The most distinctive feature of this site is a lone acidic side chain, an aspartate in a loop beside helices lined mostly with leucine, alanine and isoleucine. A binder here has to cover a greasy surface and also answer that one negative charge.

The target is a transcription factor of the ArsR/SmtB family, from the Terrabacteria group. The binder is a nanobody. Both chains are numbered sequentially from their first residue.

Target sequence: MALAVRLKALADPTRLQLLAYLLAQPNQEACTCDLAPIVKLSEPTVSHHLKKLETSGILTKERHGMSVHYRVVPEAIHAIARTLDAGTLDLSGVL

Starting nanobody: EVQLVESGGGVVQPGGSLRLSCVASRILGILSVIAWYRQTPGNQRDWLATITGLGFTGYADSVKGRFTVSRDNAKNTVYLQMNSLRPEDTALYYCRDEIRDYWGQGTLVTVSS

This is the structural model for those sequences.
Amino acid sequence: MALAVRLKALADPTRLQLLAYLLAQPNQEACTCDLAPIVKLSEPTVSHHLKKLETSGILTKERHGMSVHYRVVPEAIHAIARTLDAGTLDLSGVL
Amino acid sequence: EVQLVESGGGVVQPGGSLRLSCVASRILGILSVIAWYRQTPGNQRDWLATITGLGFTGYADSVKGRFTVSRDNAKNTVYLQMNSLRPEDTALYYCRDEIRDYWGQGTLVTVSS
Repeated sequence: MALAVRLKALADPTRLQLLAYLLAQPNQEACTCDLAPIVKLSEPTVSHHLKKLETSGILTKERHGMSVHYRVVPEAIHAIARTLDAGTLDLSGVL
Repeated sequence: EVQLVESGGGVVQPGGSLRLSCVASRILGILSVIAWYRQTPGNQRDWLATITGLGFTGYADSVKGRFTVSRDNAKNTVYLQMNSLRPEDTALYYCRDEIRDYWGQGTLVTVSS
């Protein structure tokens, strides 16, 4: 269940770019203000994408005073990679 | 078993340059995330730089402007170009796959006169 929800959240070019940028940043985090220029979209539009990643468990939302930051949950990324790479996923069970 | 192999470490004088290589045994895809860390005895590993398969990079403040991370997809290799080296850059340097949570064995860099 968690894997399918997370994969669905990643099935978008904008969300893949946001994730890739975050993964390169110090502490794997950034504010919406830093993220919007990366994908050349408005902050409300980017905030919508970030919320989808956050509700899937790929990102966490953190308040730093008046600022809202998003940070990658490393365990979520590792779990996706381990499952797809190790061949432990039985696709017949997912259907 | 061996997923990442670092090389290119050695002894260099202060002000010198060195390029480290990290060769991956698996093809590095568009979502790959490879980072460089370094460690001195008695301390934790310090993050230095990261590069993604999409070309995003990030640097620790301590190395910005001196170190550059890059990748060569044809060779399945990530590089760390280290310029203006200082004695405090002496450390064991590691590459890490941030997606699979795997570390290389490390390569030693010594900066001394």

Nobody has measured binding here: the structures and the outcomes alike come from a prediction model.

In the starting model, the nanobody's Arg26 (CDR1) and Arg100 (CDR3) both form salt bridges with the target's Asp85. Leu31 and Val33 in CDR1 cover Leu16 and Leu23. In CDR2, Thr50 sits on Ala24, Leu54 on Ala20, and Phe56 on Ala20, Tyr21 and Ile38. Framework Trp47 rests on Pro26. In CDR3, Ile99 meets Ile77, Asp101 meets His78, and the backbone of Glu98 hydrogen-bonds to His78. This design is the first incumbent, and each mutant is compared with the incumbent of the moment.

## Arg100 to Ser

The swap is in CDR3, where the incumbent's Arg100 makes a salt bridge with the target's Asp85. The Arg100 to Ser change seems to hurt, by the model's prediction, so the incumbent stays. Ser100 has no confidently placed contacts. Serine is short and uncharged, so the likely cost is the lost attraction to Asp85.

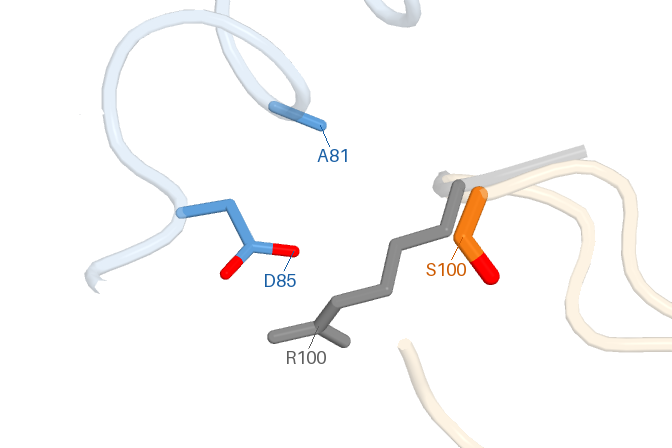
Arg100 to Ser in close-up, with the old side chain in gray, the new one in orange, and the target's Ala81 and Asp85 in blue. Only one of the repeated predictions is pictured each time, with dashes for its possible hydrogen bonds; the discussion ignores those that don't recur across predictions.

## Phe56 to Leu

Phe56, in CDR2, lies against the target's Ala20, Tyr21 and Ile38. With Phe56 to Leu, predicted binding comes out much weaker than for the incumbent, which is kept. The model can't settle where Leu56 goes. Leucine is greasy but smaller and not aromatic, so it probably covers this patch less well.

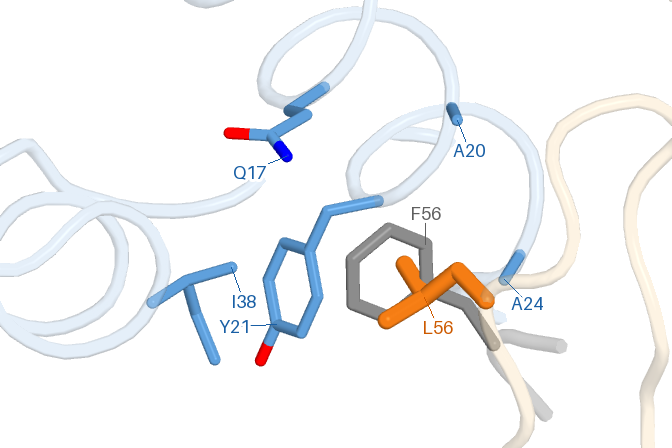
Phe56 to Leu in close-up, with the target's Gln17, Ala20, Tyr21, Ala24 and Ile38.

## Leu31 to Met

Leu31, in CDR1, packs against the target's Leu16. By the model's reckoning, the Leu31 to Met mutant is a stronger binder than the incumbent, and it becomes the new one. Met31 still packs against Leu16, so the listed contacts don't explain the gain. Methionine's longer, more flexible chain may simply suit this greasy spot.

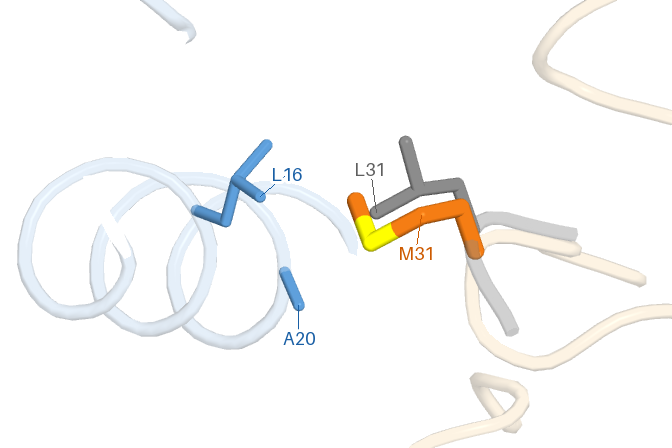
Leu31 to Met in close-up, with the target's Leu16 and Ala20.

## Glu98 to His

Glu98, in CDR3, hydrogen-bonds to the target's His78 through its backbone, not its side chain. The nanobody carrying Glu98 to His is predicted to underperform the incumbent by a wide margin in binding the target, so the swap is dropped. His98 has no reliable placement. Because the known contact belongs to the backbone, the reason is unclear; losing the negative charge may contribute.

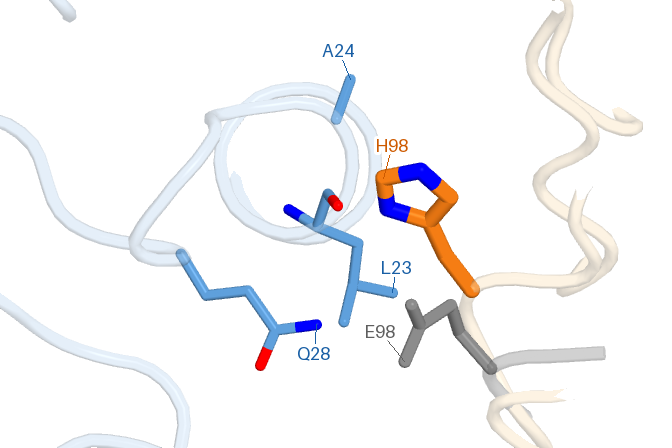
Glu98 to His in close-up, with the target's Leu23, Ala24 and Gln28.

## Thr57 to Trp

Thr57 sits at the edge of CDR2 and only grazes the target's Ala24 and Gln25. Thr57 to Trp, compared with the incumbent, is predicted to reduce affinity for the target sharply, and it is not carried forward. The model gives Trp57 no dependable position. Tryptophan is far larger than threonine, and there may be no room for it here.

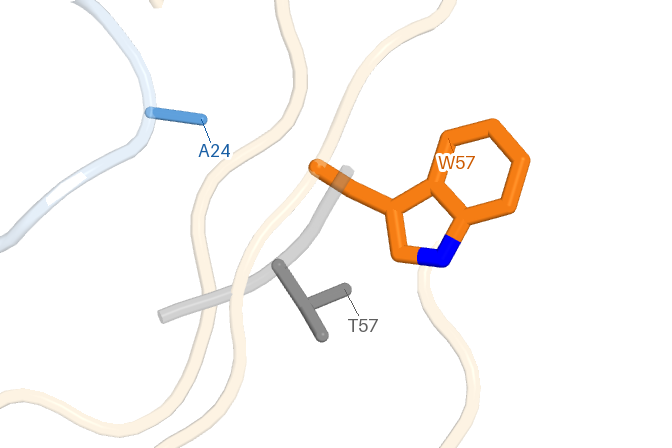
Thr57 to Trp in close-up, with the target's Ala24.

## Val33 to Ala

Val33, in CDR1, packs against the target's Leu23. The predicted binding outcome for Val33 to Ala, with the incumbent as the point of comparison, is a gain, and this mutant takes over as incumbent, carrying Met31 and Ala33. Ala33 still touches Leu23, and now the nanobody's Ile99 reaches Leu23 too. The smaller side chain probably leaves space for that extra contact.

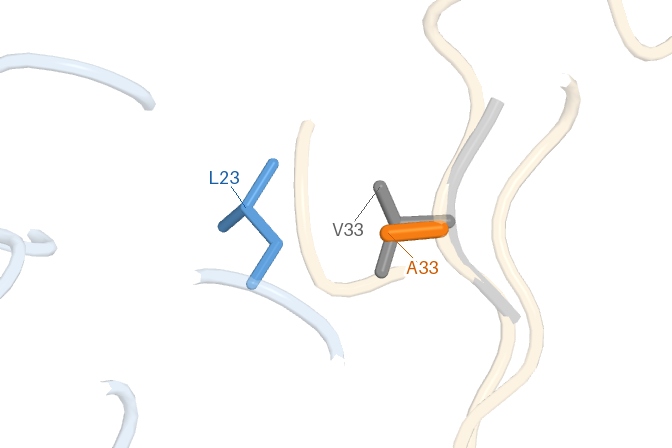
Val33 to Ala in close-up, with the target's Leu23.

## Glu98 to His, on the new incumbent

The same CDR3 swap is tried on the updated design, where the backbone of Glu98 still bonds to the target's His78. The Glu98 to His change again seems to hurt, and the predicted loss is large. The incumbent stands. His98 is again left without a trusted pose, and the contacts still don't say why the side chain matters so much.

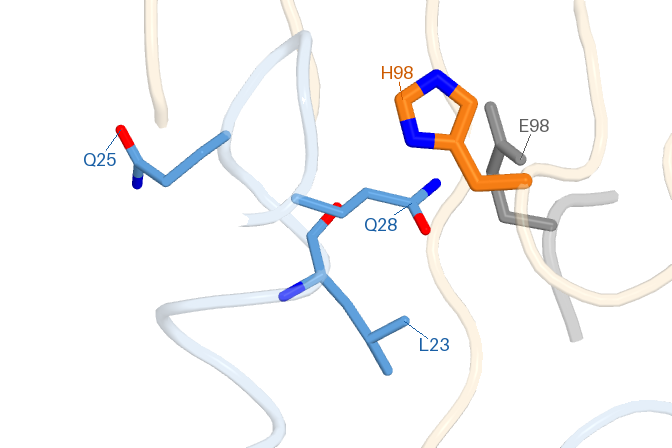
Glu98 to His on the updated design, with the target's Leu23, Gln25 and Gln28.

## Arg100 to Ser, on the new incumbent

In this incumbent, Arg100 has only slight contact with the target's Ala81 and Asp85. With Arg100 to Ser, predicted binding nonetheless comes out much weaker than for the incumbent, which is retained. Ser100 can't be placed with confidence. Losing a positive charge near Asp85 is the plausible cause, though such light contact doesn't account for the size of the drop.

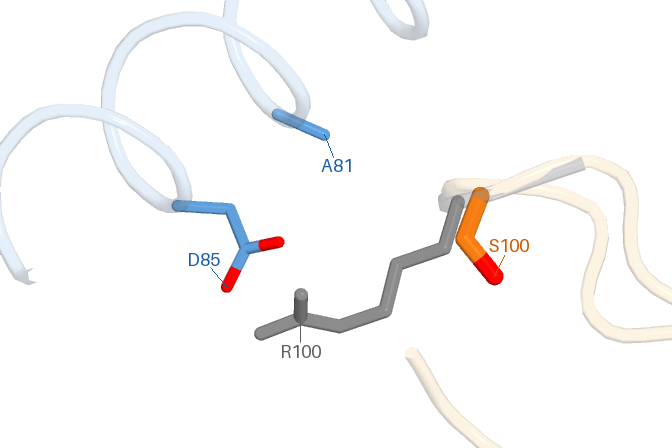
Arg100 to Ser on the updated design, with the target's Ala81 and Asp85.

## Phe56 to Ile

Phe56 still covers the target's Ala20, Tyr21 and Ile38. By the model's reckoning, the Phe56 to Ile mutant is a much weaker binder than the incumbent, so Phe56 is kept. Ile56 has no clear resting place. Like leucine, isoleucine is greasy but lacks the ring, which probably leaves the patch poorly filled.

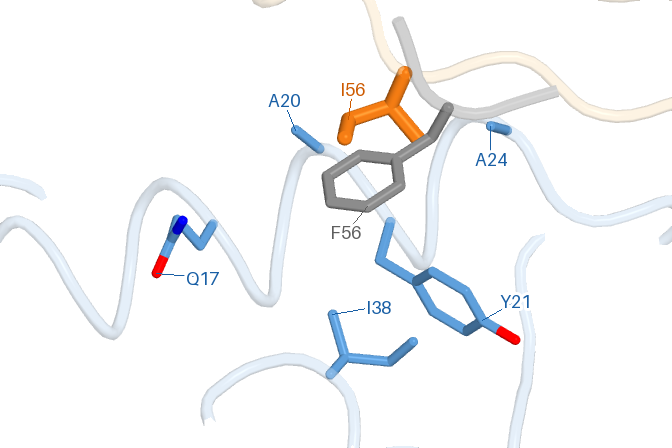
Phe56 to Ile in close-up, with the target's Gln17, Ala20, Tyr21, Ala24 and Ile38.

## Gly58 to Asp

Gly58, in CDR2, forms a backbone-to-backbone hydrogen bond with the target's Ala24. The nanobody carrying Gly58 to Asp is predicted to fall far short of the incumbent in binding the target, and the swap is rejected. Asp58 is not confidently positioned. Glycine has no side chain, so adding a charged one probably disturbs this close approach.

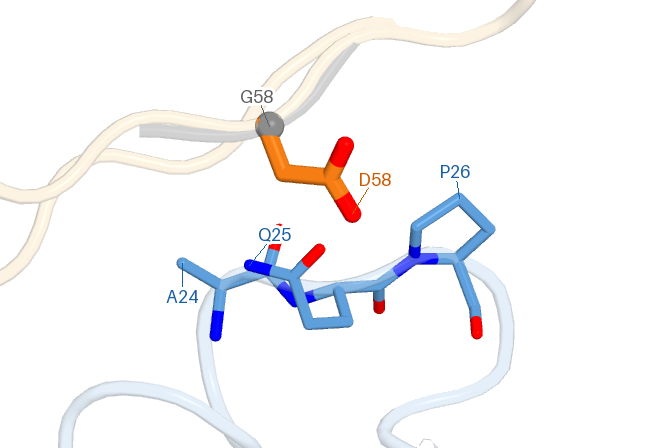
Gly58 to Asp, the mutant laid onto the incumbent's pose, with the target's Ala24, Gln25 and Pro26.

## Phe56 to His

This swap keeps a ring at position 56, but a smaller and more polar one. Phe56 touches the target's Ala20, Tyr21 and Ile38. Phe56 to His, compared with the incumbent, is predicted to reduce affinity for the target severely, and the incumbent remains. His56 keeps Ala20 and Tyr21 but loses Ile38. A polar ring is likely a poor match for this greasy patch.

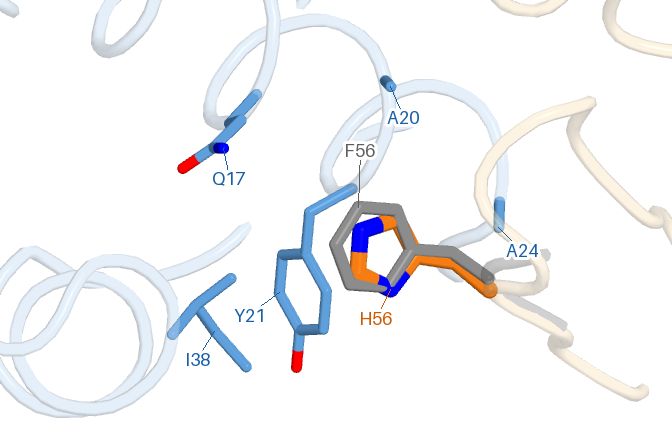
Phe56 to His in close-up, with the target's Gln17, Ala20, Tyr21, Ala24 and Ile38.

## Leu54 to Phe

Leu54, in CDR2, packs against the target's Gln17 and Ala20. The predicted binding outcome for Leu54 to Phe, with the incumbent as the point of comparison, is a heavy loss, and Leu54 stays. Phe54 keeps both contacts and adds Leu16, so the contacts don't explain the result. The bulkier ring may be crowding its surroundings.

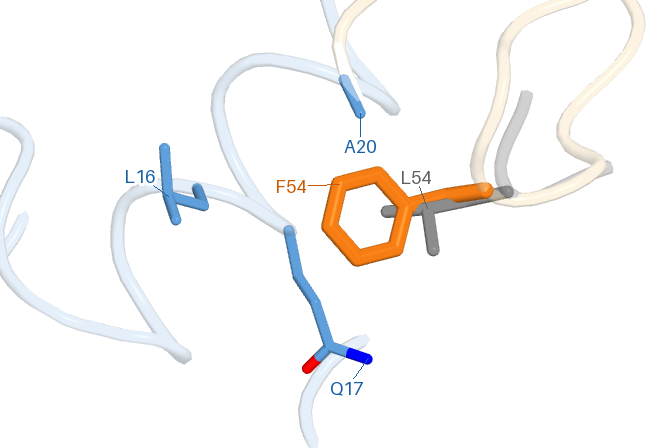
Leu54 to Phe in close-up, with the target's Leu16, Gln17 and Ala20.

## Phe56 to Met

Methionine is greasy and flexible, and here it replaces the ring that covers the target's Ala20, Tyr21 and Ile38. The Phe56 to Met change seems to hurt badly, by prediction, and the incumbent holds. Met56 gets no firm placement. Length without a flat aromatic face is probably not enough here.

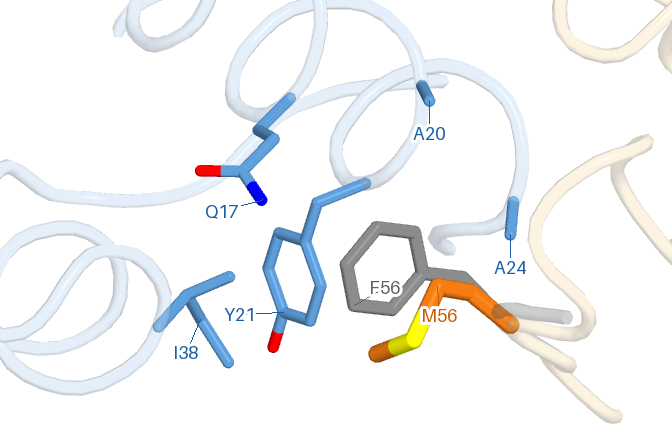
Phe56 to Met, the mutant laid onto the incumbent's pose, with the target's Gln17, Ala20, Tyr21, Ala24 and Ile38.

## Phe56 to Trp

Tryptophan is aromatic like Phe56 but larger, and it faces the same Ala20, Tyr21 and Ile38 on the target. With Phe56 to Trp, predicted binding comes out far weaker than for the incumbent, which is unchanged. Trp56 is not placed reliably. An aromatic ring alone doesn't suffice, so this spot is probably selective for size as well.

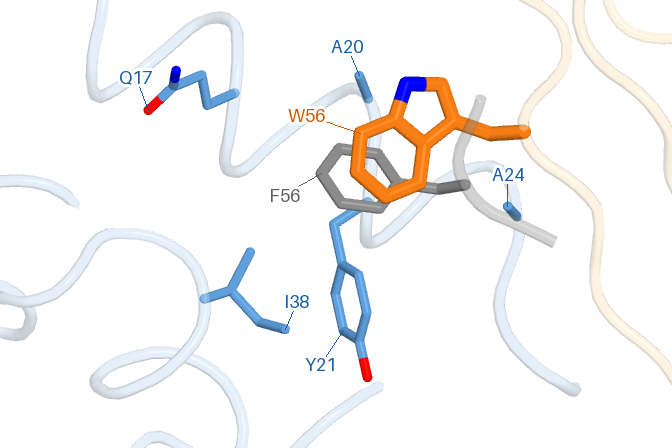
Phe56 to Trp in close-up, with the target's Gln17, Ala20, Tyr21, Ala24 and Ile38.

## Ile99 to Phe

Ile99, in CDR3, packs against the target's Leu23 and Ile77. By the model's reckoning, the Ile99 to Phe mutant is a weaker binder than the incumbent, and it is set aside. Phe99 keeps Ile77 and picks up Ala81 but loses Leu23. The larger ring probably doesn't fit the space isoleucine fills.

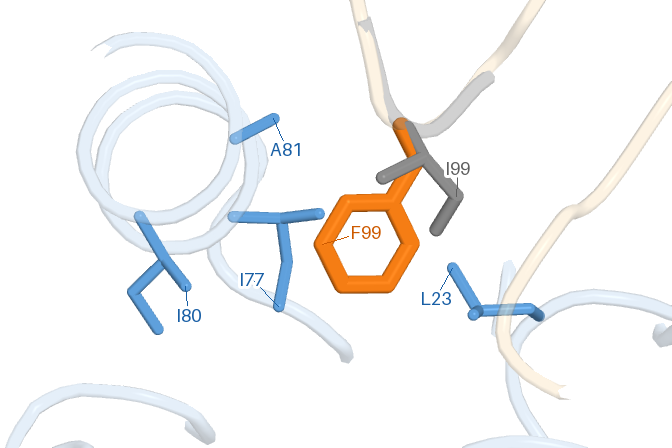
Ile99 to Phe in close-up, with the target's Leu23, Ile77, Ile80 and Ala81.

## Thr52 to Val

Thr52, in CDR2, sits against the target's Ala20 and Ala24. Valine is close in size but has no hydroxyl. The nanobody carrying Thr52 to Val is predicted to underperform the incumbent by a wide margin in binding the target, and the incumbent stays. Val52 keeps both alanines and adds Leu23. Elsewhere, Met31 trades Leu16 for Leu19, Leu54 loses Gln17, and Glu98 loses its backbone bond to His78, while Ile99 and Arg100 gain contact with His78. The disrupted contacts around it may outweigh the added one.

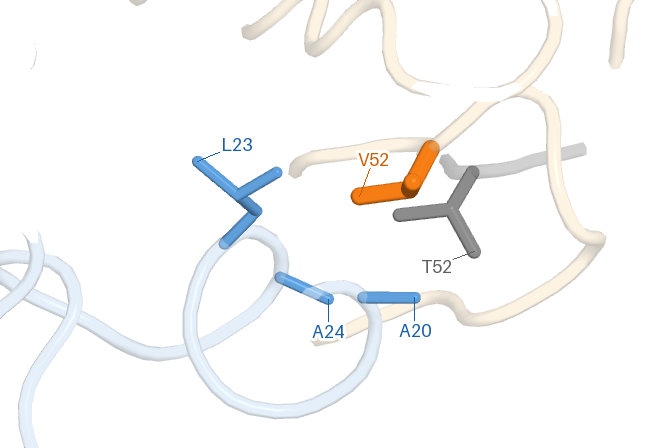
Thr52 to Val in close-up, with the target's Ala20, Leu23 and Ala24.

## Ile99 to Tyr

Ile99 again starts from its contacts with the target's Leu23 and Ile77. Ile99 to Tyr, compared with the incumbent, is predicted to reduce affinity for the target greatly, so Ile99 remains. Tyr99 has no settled position. Tyrosine is both bulkier and more polar than isoleucine, a likely mismatch with these greasy neighbors.

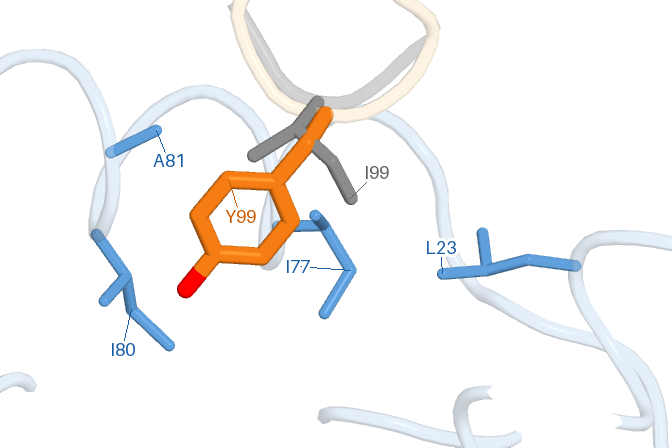
Ile99 to Tyr in close-up, with the target's Leu23, Ile77, Ile80 and Ala81.

## Thr52 to Phe

Thr52 lies on the target's Ala20 and Ala24, and this swap puts a large ring there. The predicted binding outcome for Thr52 to Phe, with the incumbent as the point of comparison, is a steep loss, and the swap is not kept. Phe52 finds no confident pose. It is probably too big for a position held by a small residue.

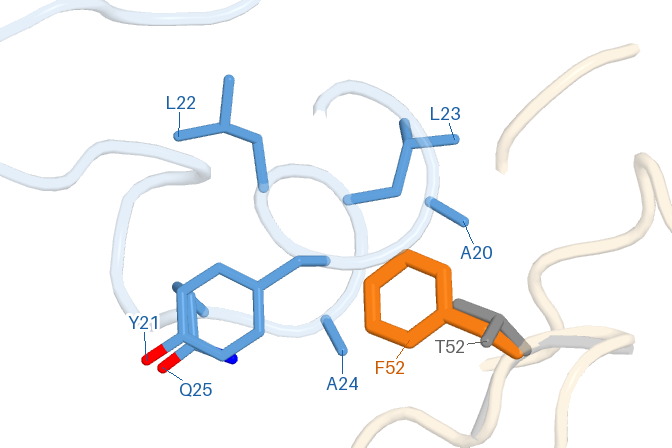
Thr52 to Phe, the mutant laid onto the incumbent's pose, with the target's Ala20, Tyr21, Leu22, Leu23, Ala24 and Gln25.

## The final design

The overall best is the incumbent carrying Leu31 to Met and Val33 to Ala. It is predicted to bind far better than the starting nanobody, with moderate confidence in the modelled interface.

Final nanobody: EVQLVESGGGVVQPGGSLRLSCVASRILGIMSAIAWYRQTPGNQRDWLATITGLGFTGYADSVKGRFTVSRDNAKNTVYLQMNSLRPEDTALYYCRDEIRDYWGQGTLVTVSS

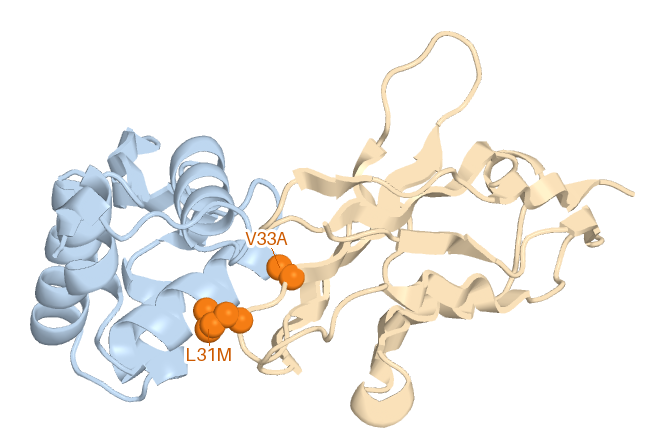
The whole final complex, with the target in pale blue, the nanobody in pale orange, and the side chains that differ from the start as orange spheres.

## What this target wants from a binder

The predictions favor a close-fitting, mostly greasy surface. Position 56 is the clearest case: phenylalanine over Ala20, Tyr21 and Ile38 beats leucine, isoleucine, methionine, histidine and tryptophan, so keep an aromatic side chain of exactly that size. Position 54 favors leucine over phenylalanine, and position 99 favors isoleucine over either phenylalanine or tyrosine.

Small residues matter as much. Keep threonine at 52, since both valine and phenylalanine are predicted to cost a great deal, and keep glycine at 58 against Ala24. Avoid tryptophan at 57. In CDR1, methionine at 31 against Leu16 and alanine at 33 against Leu23 are each predicted to help, the latter perhaps by letting Ile99 reach Leu23.

For charge, keep arginine at 100, near Asp85, and glutamate at 98. Serine and histidine there are predicted to hurt on both backgrounds tried, though the contacts explain the glutamate poorly. Arg26, which bridges to Asp85, and Trp47, Thr50 and Asp101 also touch the target, but no swap tests them, so their importance is inferred from the model's contacts alone.